The target is the pyrroloquinoline quinone biosynthesis peptide chaperone PqqD.

Target sequence: MNWGLQERPAIRPPARMKFDALRKQELLLLPERIVQLNETAGAILRLCDGQRTVGELTRELEAKYGQTGLQDDIAEFLTQAAEEGWVERCP

Starting nanobody, numbered sequentially along the chain: DVQLVESGGGLVQAGGSLRLSCAASGFTSSTIALYWGRQAPGKGREWVSGIEYKSGDTAYASSVKGRFTISRDNAKNTLYLQMNNLKPEDTALYYCAKATVGKVSRRFTFIIIYWGQGTQVTVSS

This is the structural model for those sequences.
């Protein structure tokens, strides 16, 4: 299901973010797998704190990258991330 | 849901051979590579050999080239590592791994690397 603007994504434990400074690589660590993320995908996940709404994190990323129209791509990424068990919707 | 299960490890004398197998749940169009890695006690993971999924091209770490052969049987969803002329330095936990690509757009991409629990190979001198 697609993400609404008022929903609040959070990284779902035991998944956690790690930046590999040696390789300059964003990682999401899980018990049985590692996800290598490009910089922008990592930026979405770092804002998934259970406090920000999708609308709020979209505006922050649009401001950071000087772009508009990111909402649909971000919602699609969050849909994929939820299907993989990386994020959850917080009440 | 991806599951990788290795088998075929054991104790073997130097100079001997073993064939490792890895049963994997099905491969998809998002699969980009299959490989074997190993981890000796107290050391990090070392890449051993891989197959690029679409091309079938193989590659080997210099330490095993000419002694190990990677192969796959797509009908059985199985990856193999034939290990010949084994040396004590080859002693390690051997694991298979699968790399898959995910893409929401060219802007948001990721690679998921899955691995199994591994099978122990011990080479006595």
């Amino acid at each position: 299901m697609n993400w609404g603007l008022q929903e609040r994504p959070a990284i779902r434990p035991p998944a956690r973010m790690k930046f590999d400074a040696l390789r300059k690589q964003e990682l999401l660590l899980l018990p049985e797998r590692i996800v290598q993320l490009n910089e922008t995908a990592g930026a979405i996940l770092r804002l998934c704190d259970g406090q920000r709404t999708v609308g709020e994190l979209t505006r922050e990323l649009e401001a950071k990258y000087g772009q508009t129209g990111l909402q649909d791509d971000i919602a699609e990424f969050l849909t994929q991330a939820a299907e993989e068990g990386w994020v959850e919707r917080c009440p | 849901d991806v599951q990788l299960v290795e088998s075929g490890g054991g104790l073997v004398q130097a100079g001997g051979s073993l064939r490792l197998s890895c049963a994997a749940s099905g491969f998809t169009s998002s699969t980009i590579a299959l490989y074997w890695g190993r981890q000796a006690p107290g050391k990090g993971r070392e890449w051993v050999s891989g197959i690029e999924y679409k091309s079938g091209d193989t590659a080997y770490a210099s330490s095993v080239k000419g002694r190990f052969t990677i192969s796959r049987d797509n009908a059985k969803n199985t990856l193999y590592l034939q290990m010949n002329n084994l040396k004590p330095e080859d002693t390690a936990l051997y694991y298979c791994a699968k790399a898959t690509v995910g893409k929401v757009s060219r802007r948001f991409t990721f690679i998921i690397i899955y691995w199994g629990q591994g099978t122990q190979v011990t080479v006595s001198s």

All structures here are computed, and every statement about binding rests on a prediction rather than a measurement.

## Round 1: Tyr114Ala

Tyr114Ala, in the binder's CDR3 loop, is predicted to bind far worse than the starting design, which remains the baseline. Tyr114 lies against target Arg33, whereas the alanine variant cannot be placed reliably on the target. The ring may provide support that a methyl group is too small to replace.

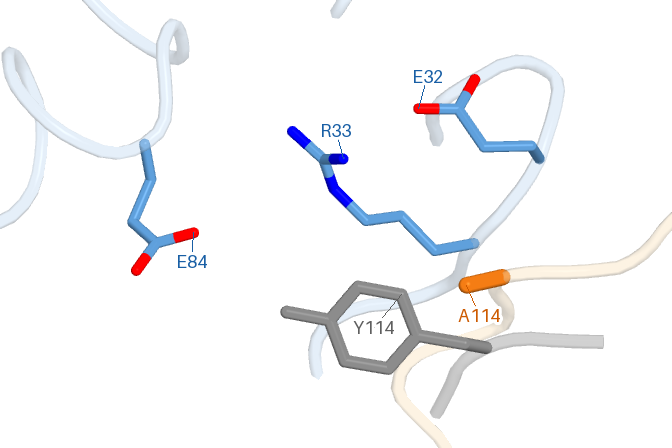
Tyr114Ala laid onto the baseline pose near target Glu32, Arg33 and Glu84, with the old side chain gray, the new one orange and target residues blue. In every panel, a dashed line is a polar contact in that particular model; some don't hold up in repeat predictions, and the text doesn't count them.

## Round 2: Ser105Trp

The CDR3 substitution Ser105Trp ranks far lower than the baseline and is dropped. Serine only grazes target Asp73, yet with tryptophan no dependable binding geometry emerges. The bulky indole probably does not fit beside this helical part of the target.

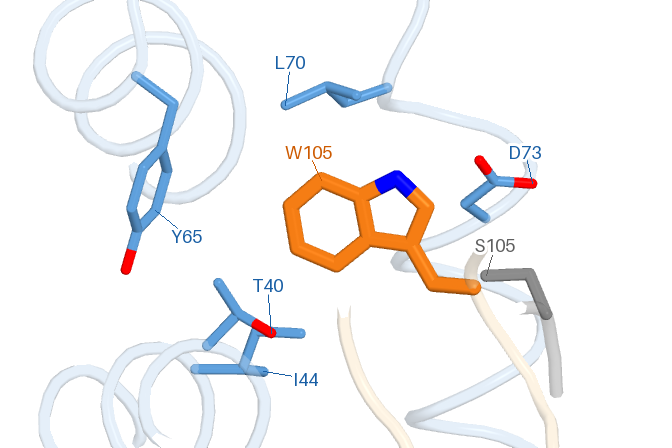
Ser105Trp with target Thr40, Ile44, Tyr65, Leu70 and Asp73.

## Round 3: Phe110Trp

Phe110Trp, also in CDR3, is predicted to bind better and becomes the baseline. Both rings contact target Val35, Leu37, Phe77, Gln80 and Trp86, so the larger indole may simply fill this mostly hydrophobic site more completely.

Neighboring binder residues adjust and may contribute too. Val104 gains a contact with target Asp73 and Ser105 forms a hydrogen bond to it, while Phe108 loses contact with target Ile74 and Phe77.

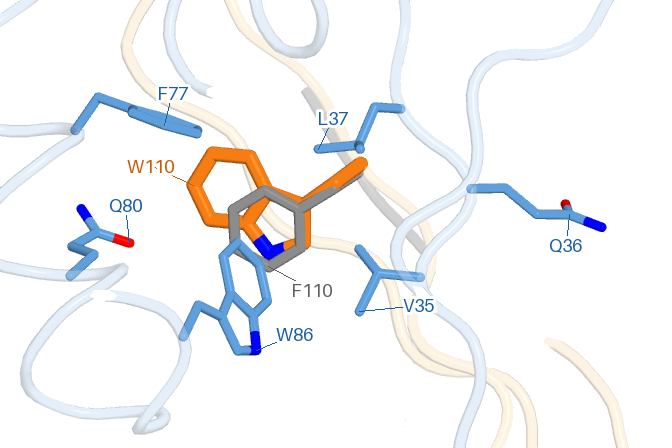
Phe110Trp among target Val35, Leu37, Phe77, Gln80 and Trp86.

## Round 4: Ile112Thr

Adding Ile112Thr in CDR3 gives a better predicted binder, and the baseline now carries Phe110Trp + Ile112Thr. Threonine keeps isoleucine's contacts with target Arg33 and Val35 but no longer reaches Trp86. Binder Phe108 regains target Ile74 and Phe77, while binder Ile113 loses its contact with target Gln36.

Threonine retains the beta branching that suits an extended strand. Its smaller size may let the loop settle more comfortably around the binder's Trp110.

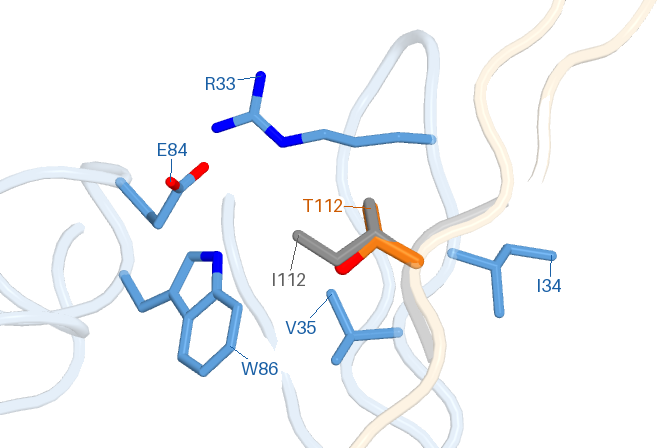
Ile112Thr with target Arg33, Val35, Glu84 and Trp86.

## Round 5: Val104Tyr

Val104Tyr is strongly disfavored by the calculation and is not kept. The CDR3 valine rests on Asp73, Glu76 and Phe77 of a target helix. Tyrosine makes no consistent target contact, and the hydrogen bond from binder Ser105 to target Asp73 also disappears. This suggests that the helix surface accommodates a compact side chain more readily than a long aromatic one.

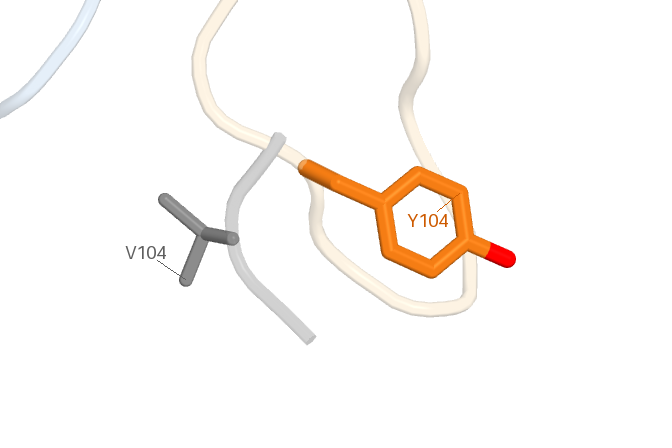
Val104Tyr with the old binder laid onto the new pose and no target residue near enough to be drawn.

## Round 6: Thr109Pro

With Thr109Pro in CDR3, the nanobody is predicted to bind much more weakly, so threonine stays. Thr109 is hydrogen-bonded to target Asn38, including a link between the two backbones, while the proline variant has no reliable pose. Proline lacks an amide hydrogen and restricts the main chain, either of which could disrupt this pairing.

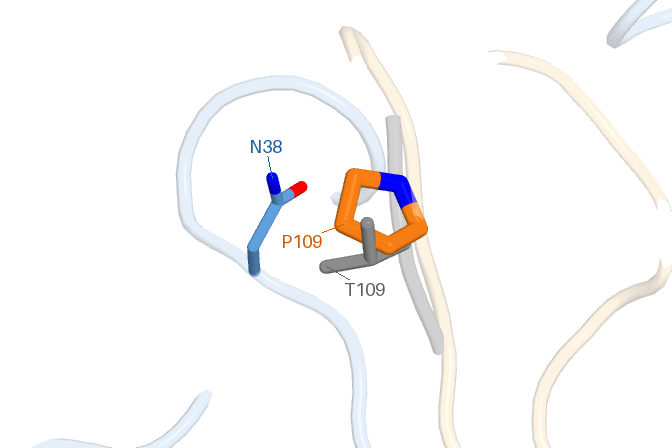
Thr109Pro beside target Asn38.

## Round 7: Ile111Asn

Ile111Asn ranks far below the baseline and is discarded. Both residues at this CDR3 position form a main-chain hydrogen bond with target Gln36, although in the variant binder Phe108 loses contact with target Phe77. These contacts do not explain so large a drop. One possibility is that asparagine supports an extended strand less well than isoleucine does.

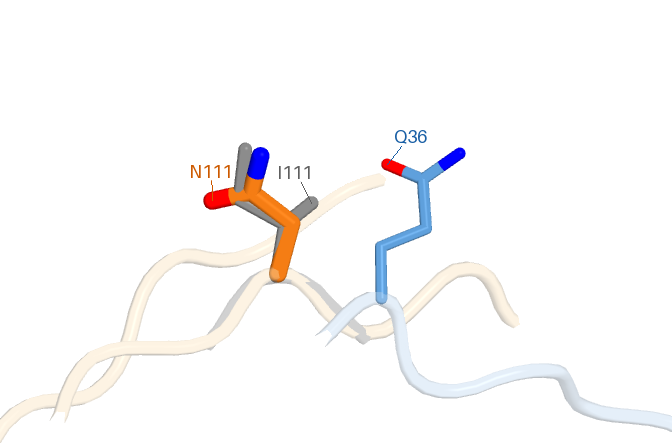
Ile111Asn beside target Gln36.

## Round 8: Trp110Tyr

Trp110Tyr yields a much poorer predicted binder, and the baseline keeps tryptophan. Tyrosine still touches target Val35, Leu37 and Trp86 but loses Phe77 and Gln80 on the helical side of the site. Binder Val104 trades target Asp73 for Gln80, and binder Ser105 loses its hydrogen bond to Asp73.

Size alone is an unlikely cause, since phenylalanine reaches both sides of the site in the starting design. The tyrosine hydroxyl may be poorly suited to these nonpolar surroundings.

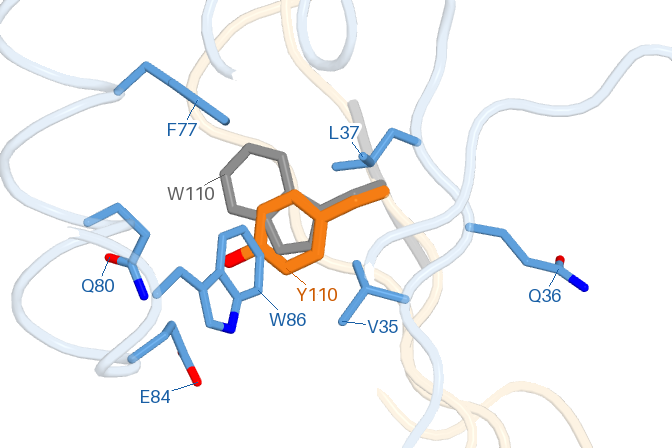
Trp110Tyr among target Val35, Leu37, Phe77, Gln80 and Trp86.

## Round 9: Ile113Ser

Ile113Ser, in CDR3, is predicted to bind worse and is not carried forward. The backbone hydrogen bond to target Ile34 survives, but binder Phe108 again loses target Phe77. Because the baseline isoleucine engages the target through its main chain, its side chain may act indirectly, holding the strand in shape better than a small, polar serine can.

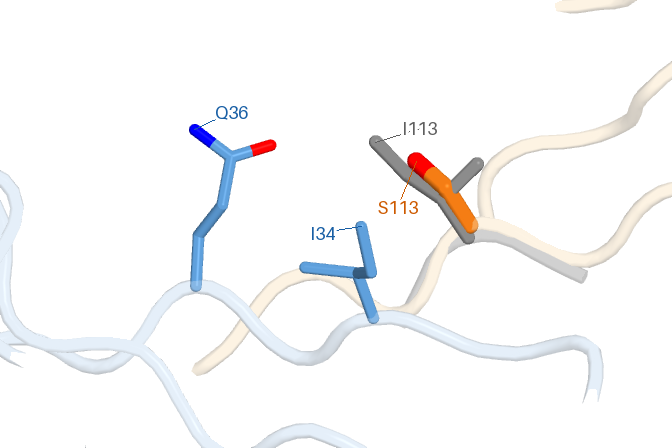
Ile113Ser with target Ile34 and Gln36.

## Round 10: Trp110Met

The calculation strongly disfavors Trp110Met, leaving the baseline unchanged. Tryptophan spans the site from target Val35 and Leu37 to Phe77 and Gln80, whereas the placement of the methionine variant is uncertain. Hydrophobicity alone appears insufficient, perhaps because a flexible chain cannot reproduce a broad, rigid ring surface.

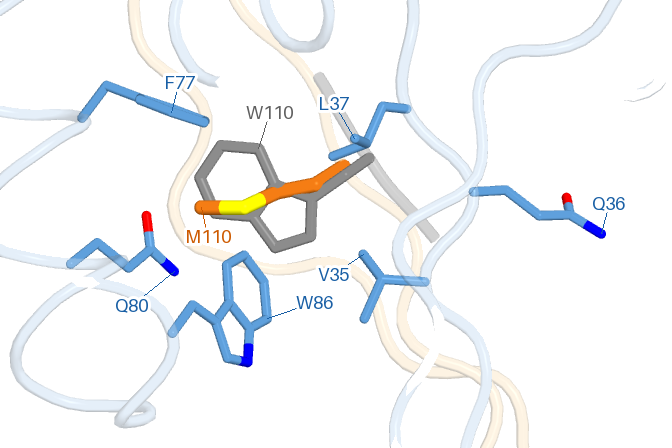
Trp110Met among target Val35, Leu37, Phe77, Gln80 and Trp86.

## Round 11: Ile113Gln

Ile113Gln is predicted to bind far more weakly and is set aside. Isoleucine pairs with the backbone of target Ile34, but the glutamine variant gives no trustworthy pose from which to read contacts. As with serine, replacing a branched hydrophobic residue with a polar one may destabilize the strand, though it is unclear why glutamine costs more.

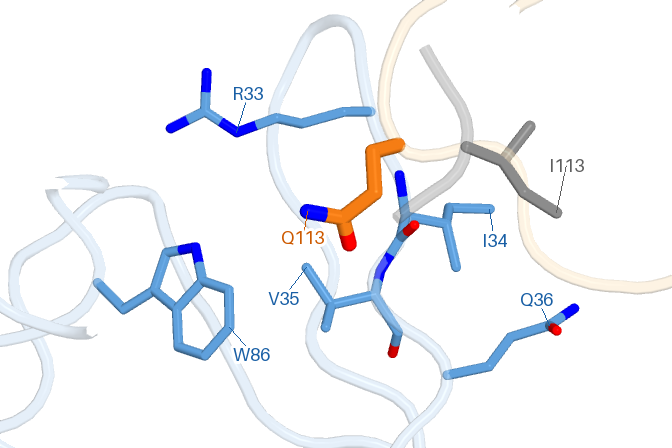
Ile113Gln laid onto the baseline pose near target Arg33, Ile34, Val35, Gln36 and Trp86.

## Round 12: Arg107Tyr

Arg107Tyr ranks about level with the baseline, which retains arginine. At this CDR3 position, tyrosine preserves the backbone hydrogen bonds to target Asn38 and Thr40 and the packing against Leu70. It gives up arginine's hydrogen bond to target Gln67 and salt bridge with Asp73. Binder Ser105 also loses its bond to Asp73, and binder Trp110 its contact with target Gln80.

The retained contacts may matter more than the charge, as solvent-exposed polar interactions often contribute little net stability.

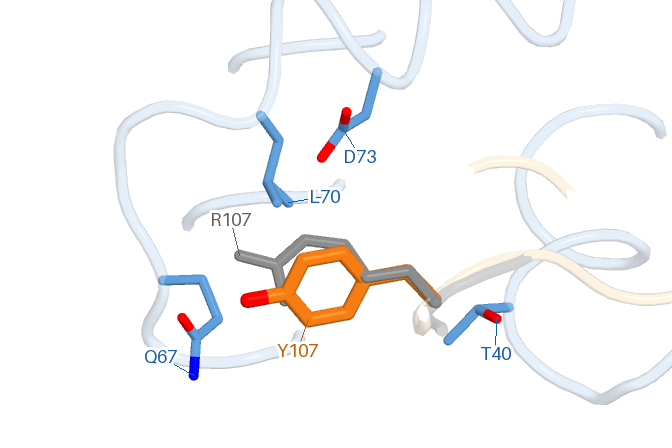
Arg107Tyr with target Thr40, Gln67, Leu70 and Asp73.

## Round 13: Phe108Met

The CDR3 variant Phe108Met is a poorer predicted binder and is not adopted. Phenylalanine nestles among the target's helical residues Thr40, Ala41, Ile44, Asp73, Ile74 and Phe77. Methionine reaches all of these except Ala41, but its thinner, more mobile side chain probably fills the space less snugly.

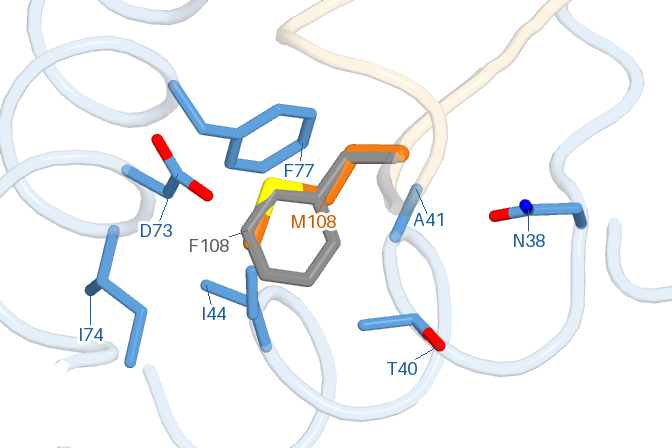
Phe108Met among target Thr40, Ala41, Ile44, Asp73, Ile74 and Phe77.

## Round 14: Thr112Asp

Thr112Asp ranks far lower, so threonine remains in the baseline. Aspartate replaces the packing against target Arg33 and Val35 with a salt bridge to Arg33, but it also sits close to the negatively charged target Glu84. Binder Ile113 regains contact with target Gln36, and binder Tyr114 gains a hydrogen bond to Arg33. Charge repulsion and lost packing plausibly outweigh these additions.

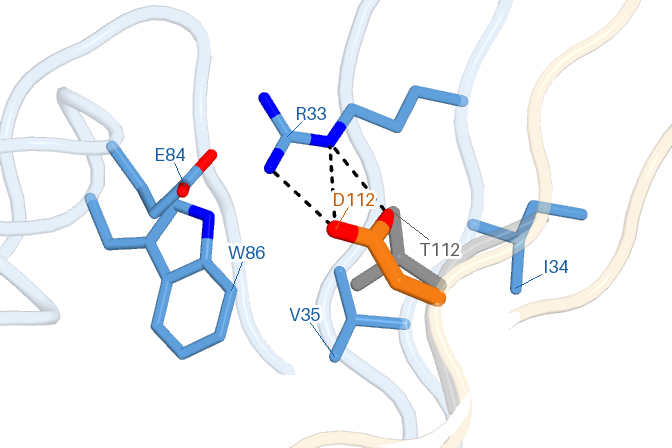
Thr112Asp with target Arg33, Val35, Glu84 and Trp86.

## Round 15: Trp110Gln

Predicted binding is far worse with Trp110Gln, and the substitution is rejected. The nanobody adopts a different pose, in which glutamine hydrogen-bonds to target Arg33 and Glu84. It still touches target Val35 and Trp86 but lacks tryptophan's contacts with Leu37, Phe77 and Gln80. The amide apparently finds polar partners at the expense of filling the hydrophobic site.

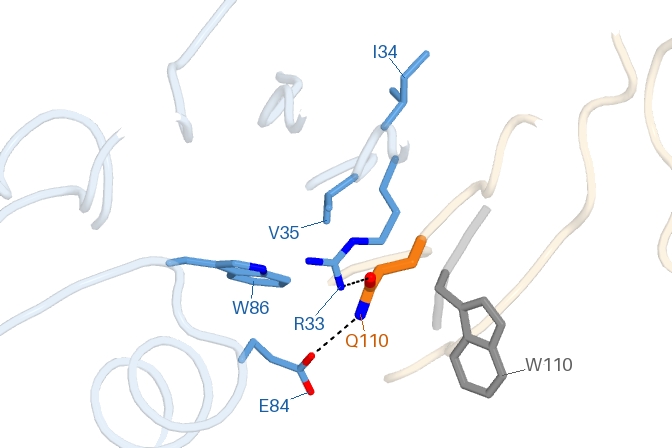
Trp110Gln with the old binder laid onto the new pose, near target Arg33, Val35, Glu84 and Trp86.

## Round 16: Ile113Phe

Ile113Phe is disfavored by the calculation, and the baseline stands. Phenylalanine keeps the backbone hydrogen bond to target Ile34 and adds packing against Gln36, so the contacts do not account for the decline. Taken with serine and glutamine, the result suggests that isoleucine's branched shape matters beyond its hydrophobicity.

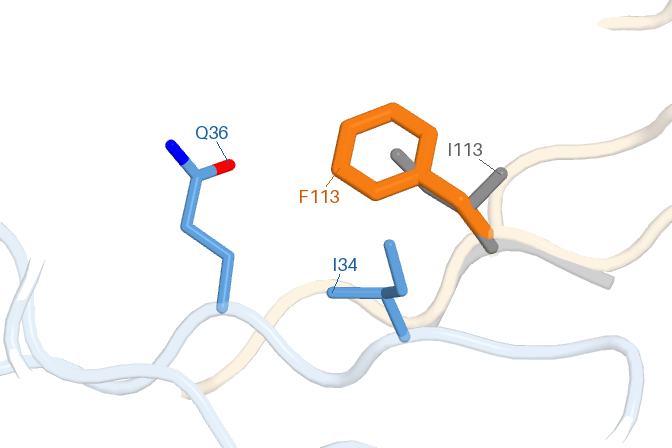
Ile113Phe with target Ile34 and Gln36.

## Round 17: Ser105Thr

Ser105Thr is predicted to bind more weakly than the baseline and is not retained. Serine forms a hydrogen bond to target Asp73, which threonine only brushes. The bond is also lost with Arg107Tyr at no evident cost, so the added methyl may do further harm by disturbing the loop. A preference for a small residue would also fit the tryptophan result.

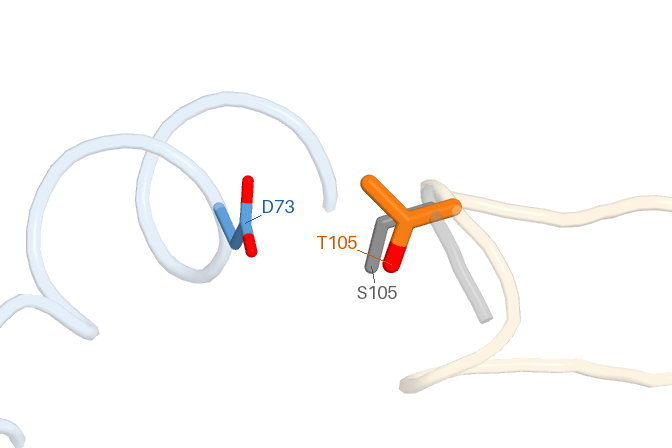
Ser105Thr beside target Asp73.

## Final design and target preferences

The highest-ranked design carries Phe110Trp + Ile112Thr. It is predicted to bind far better than the starting nanobody, and its interface is modelled with confidence.

Final sequence: DVQLVESGGGLVQAGGSLRLSCAASGFTSSTIALYWGRQAPGKGREWVSGIEYKSGDTAYASSVKGRFTISRDNAKNTLYLQMNNLKPEDTALYYCAKATVGKVSRRFTWITIYWGQGTQVTVSS

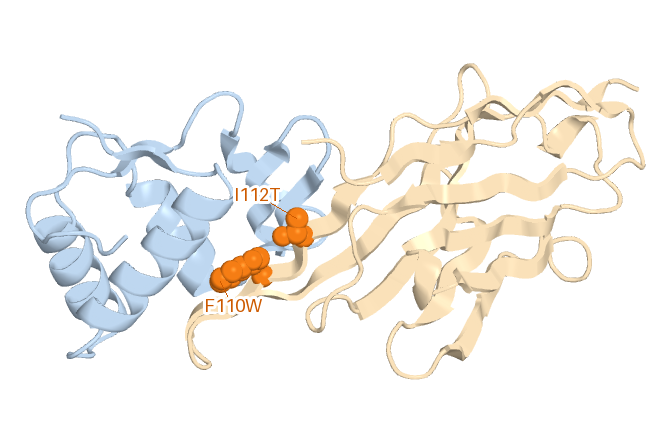
The whole final complex, with the target pale blue, the binder pale orange and the side chains of Phe110Trp + Ile112Thr as orange spheres.

The predictions favor a CDR3 that runs along the target's strand and anchors aromatic rings beside it. Binder Thr109, Ile111 and Ile113 pair with the backbones of target Asn38, Gln36 and Ile34, and these beta-branched residues outrank every replacement tried. Binder Trp110 is the preferred anchor between strand and helix, and Phe108 is favored over methionine in the helical site.

Around these anchors, the calculation prefers compact binder residues: Val104 and Ser105 near target Asp73, and a neutral Thr112 against target Arg33 and Val35. It also favors keeping the ring of binder Tyr114 on Arg33, while binder position 107 accepts either arginine or tyrosine. Framework Trp115 and Gln117 extend the modelled interface to target Glu32, although neither is varied.

The predictions argue against proline at binder position 109, polar replacements at 111 or 113, bulky rings at 104 or 105, and a negative charge at 112 near target Glu84. They also disfavor trading the indole at 110 for a smaller ring or a flexible chain, even one that makes new hydrogen bonds.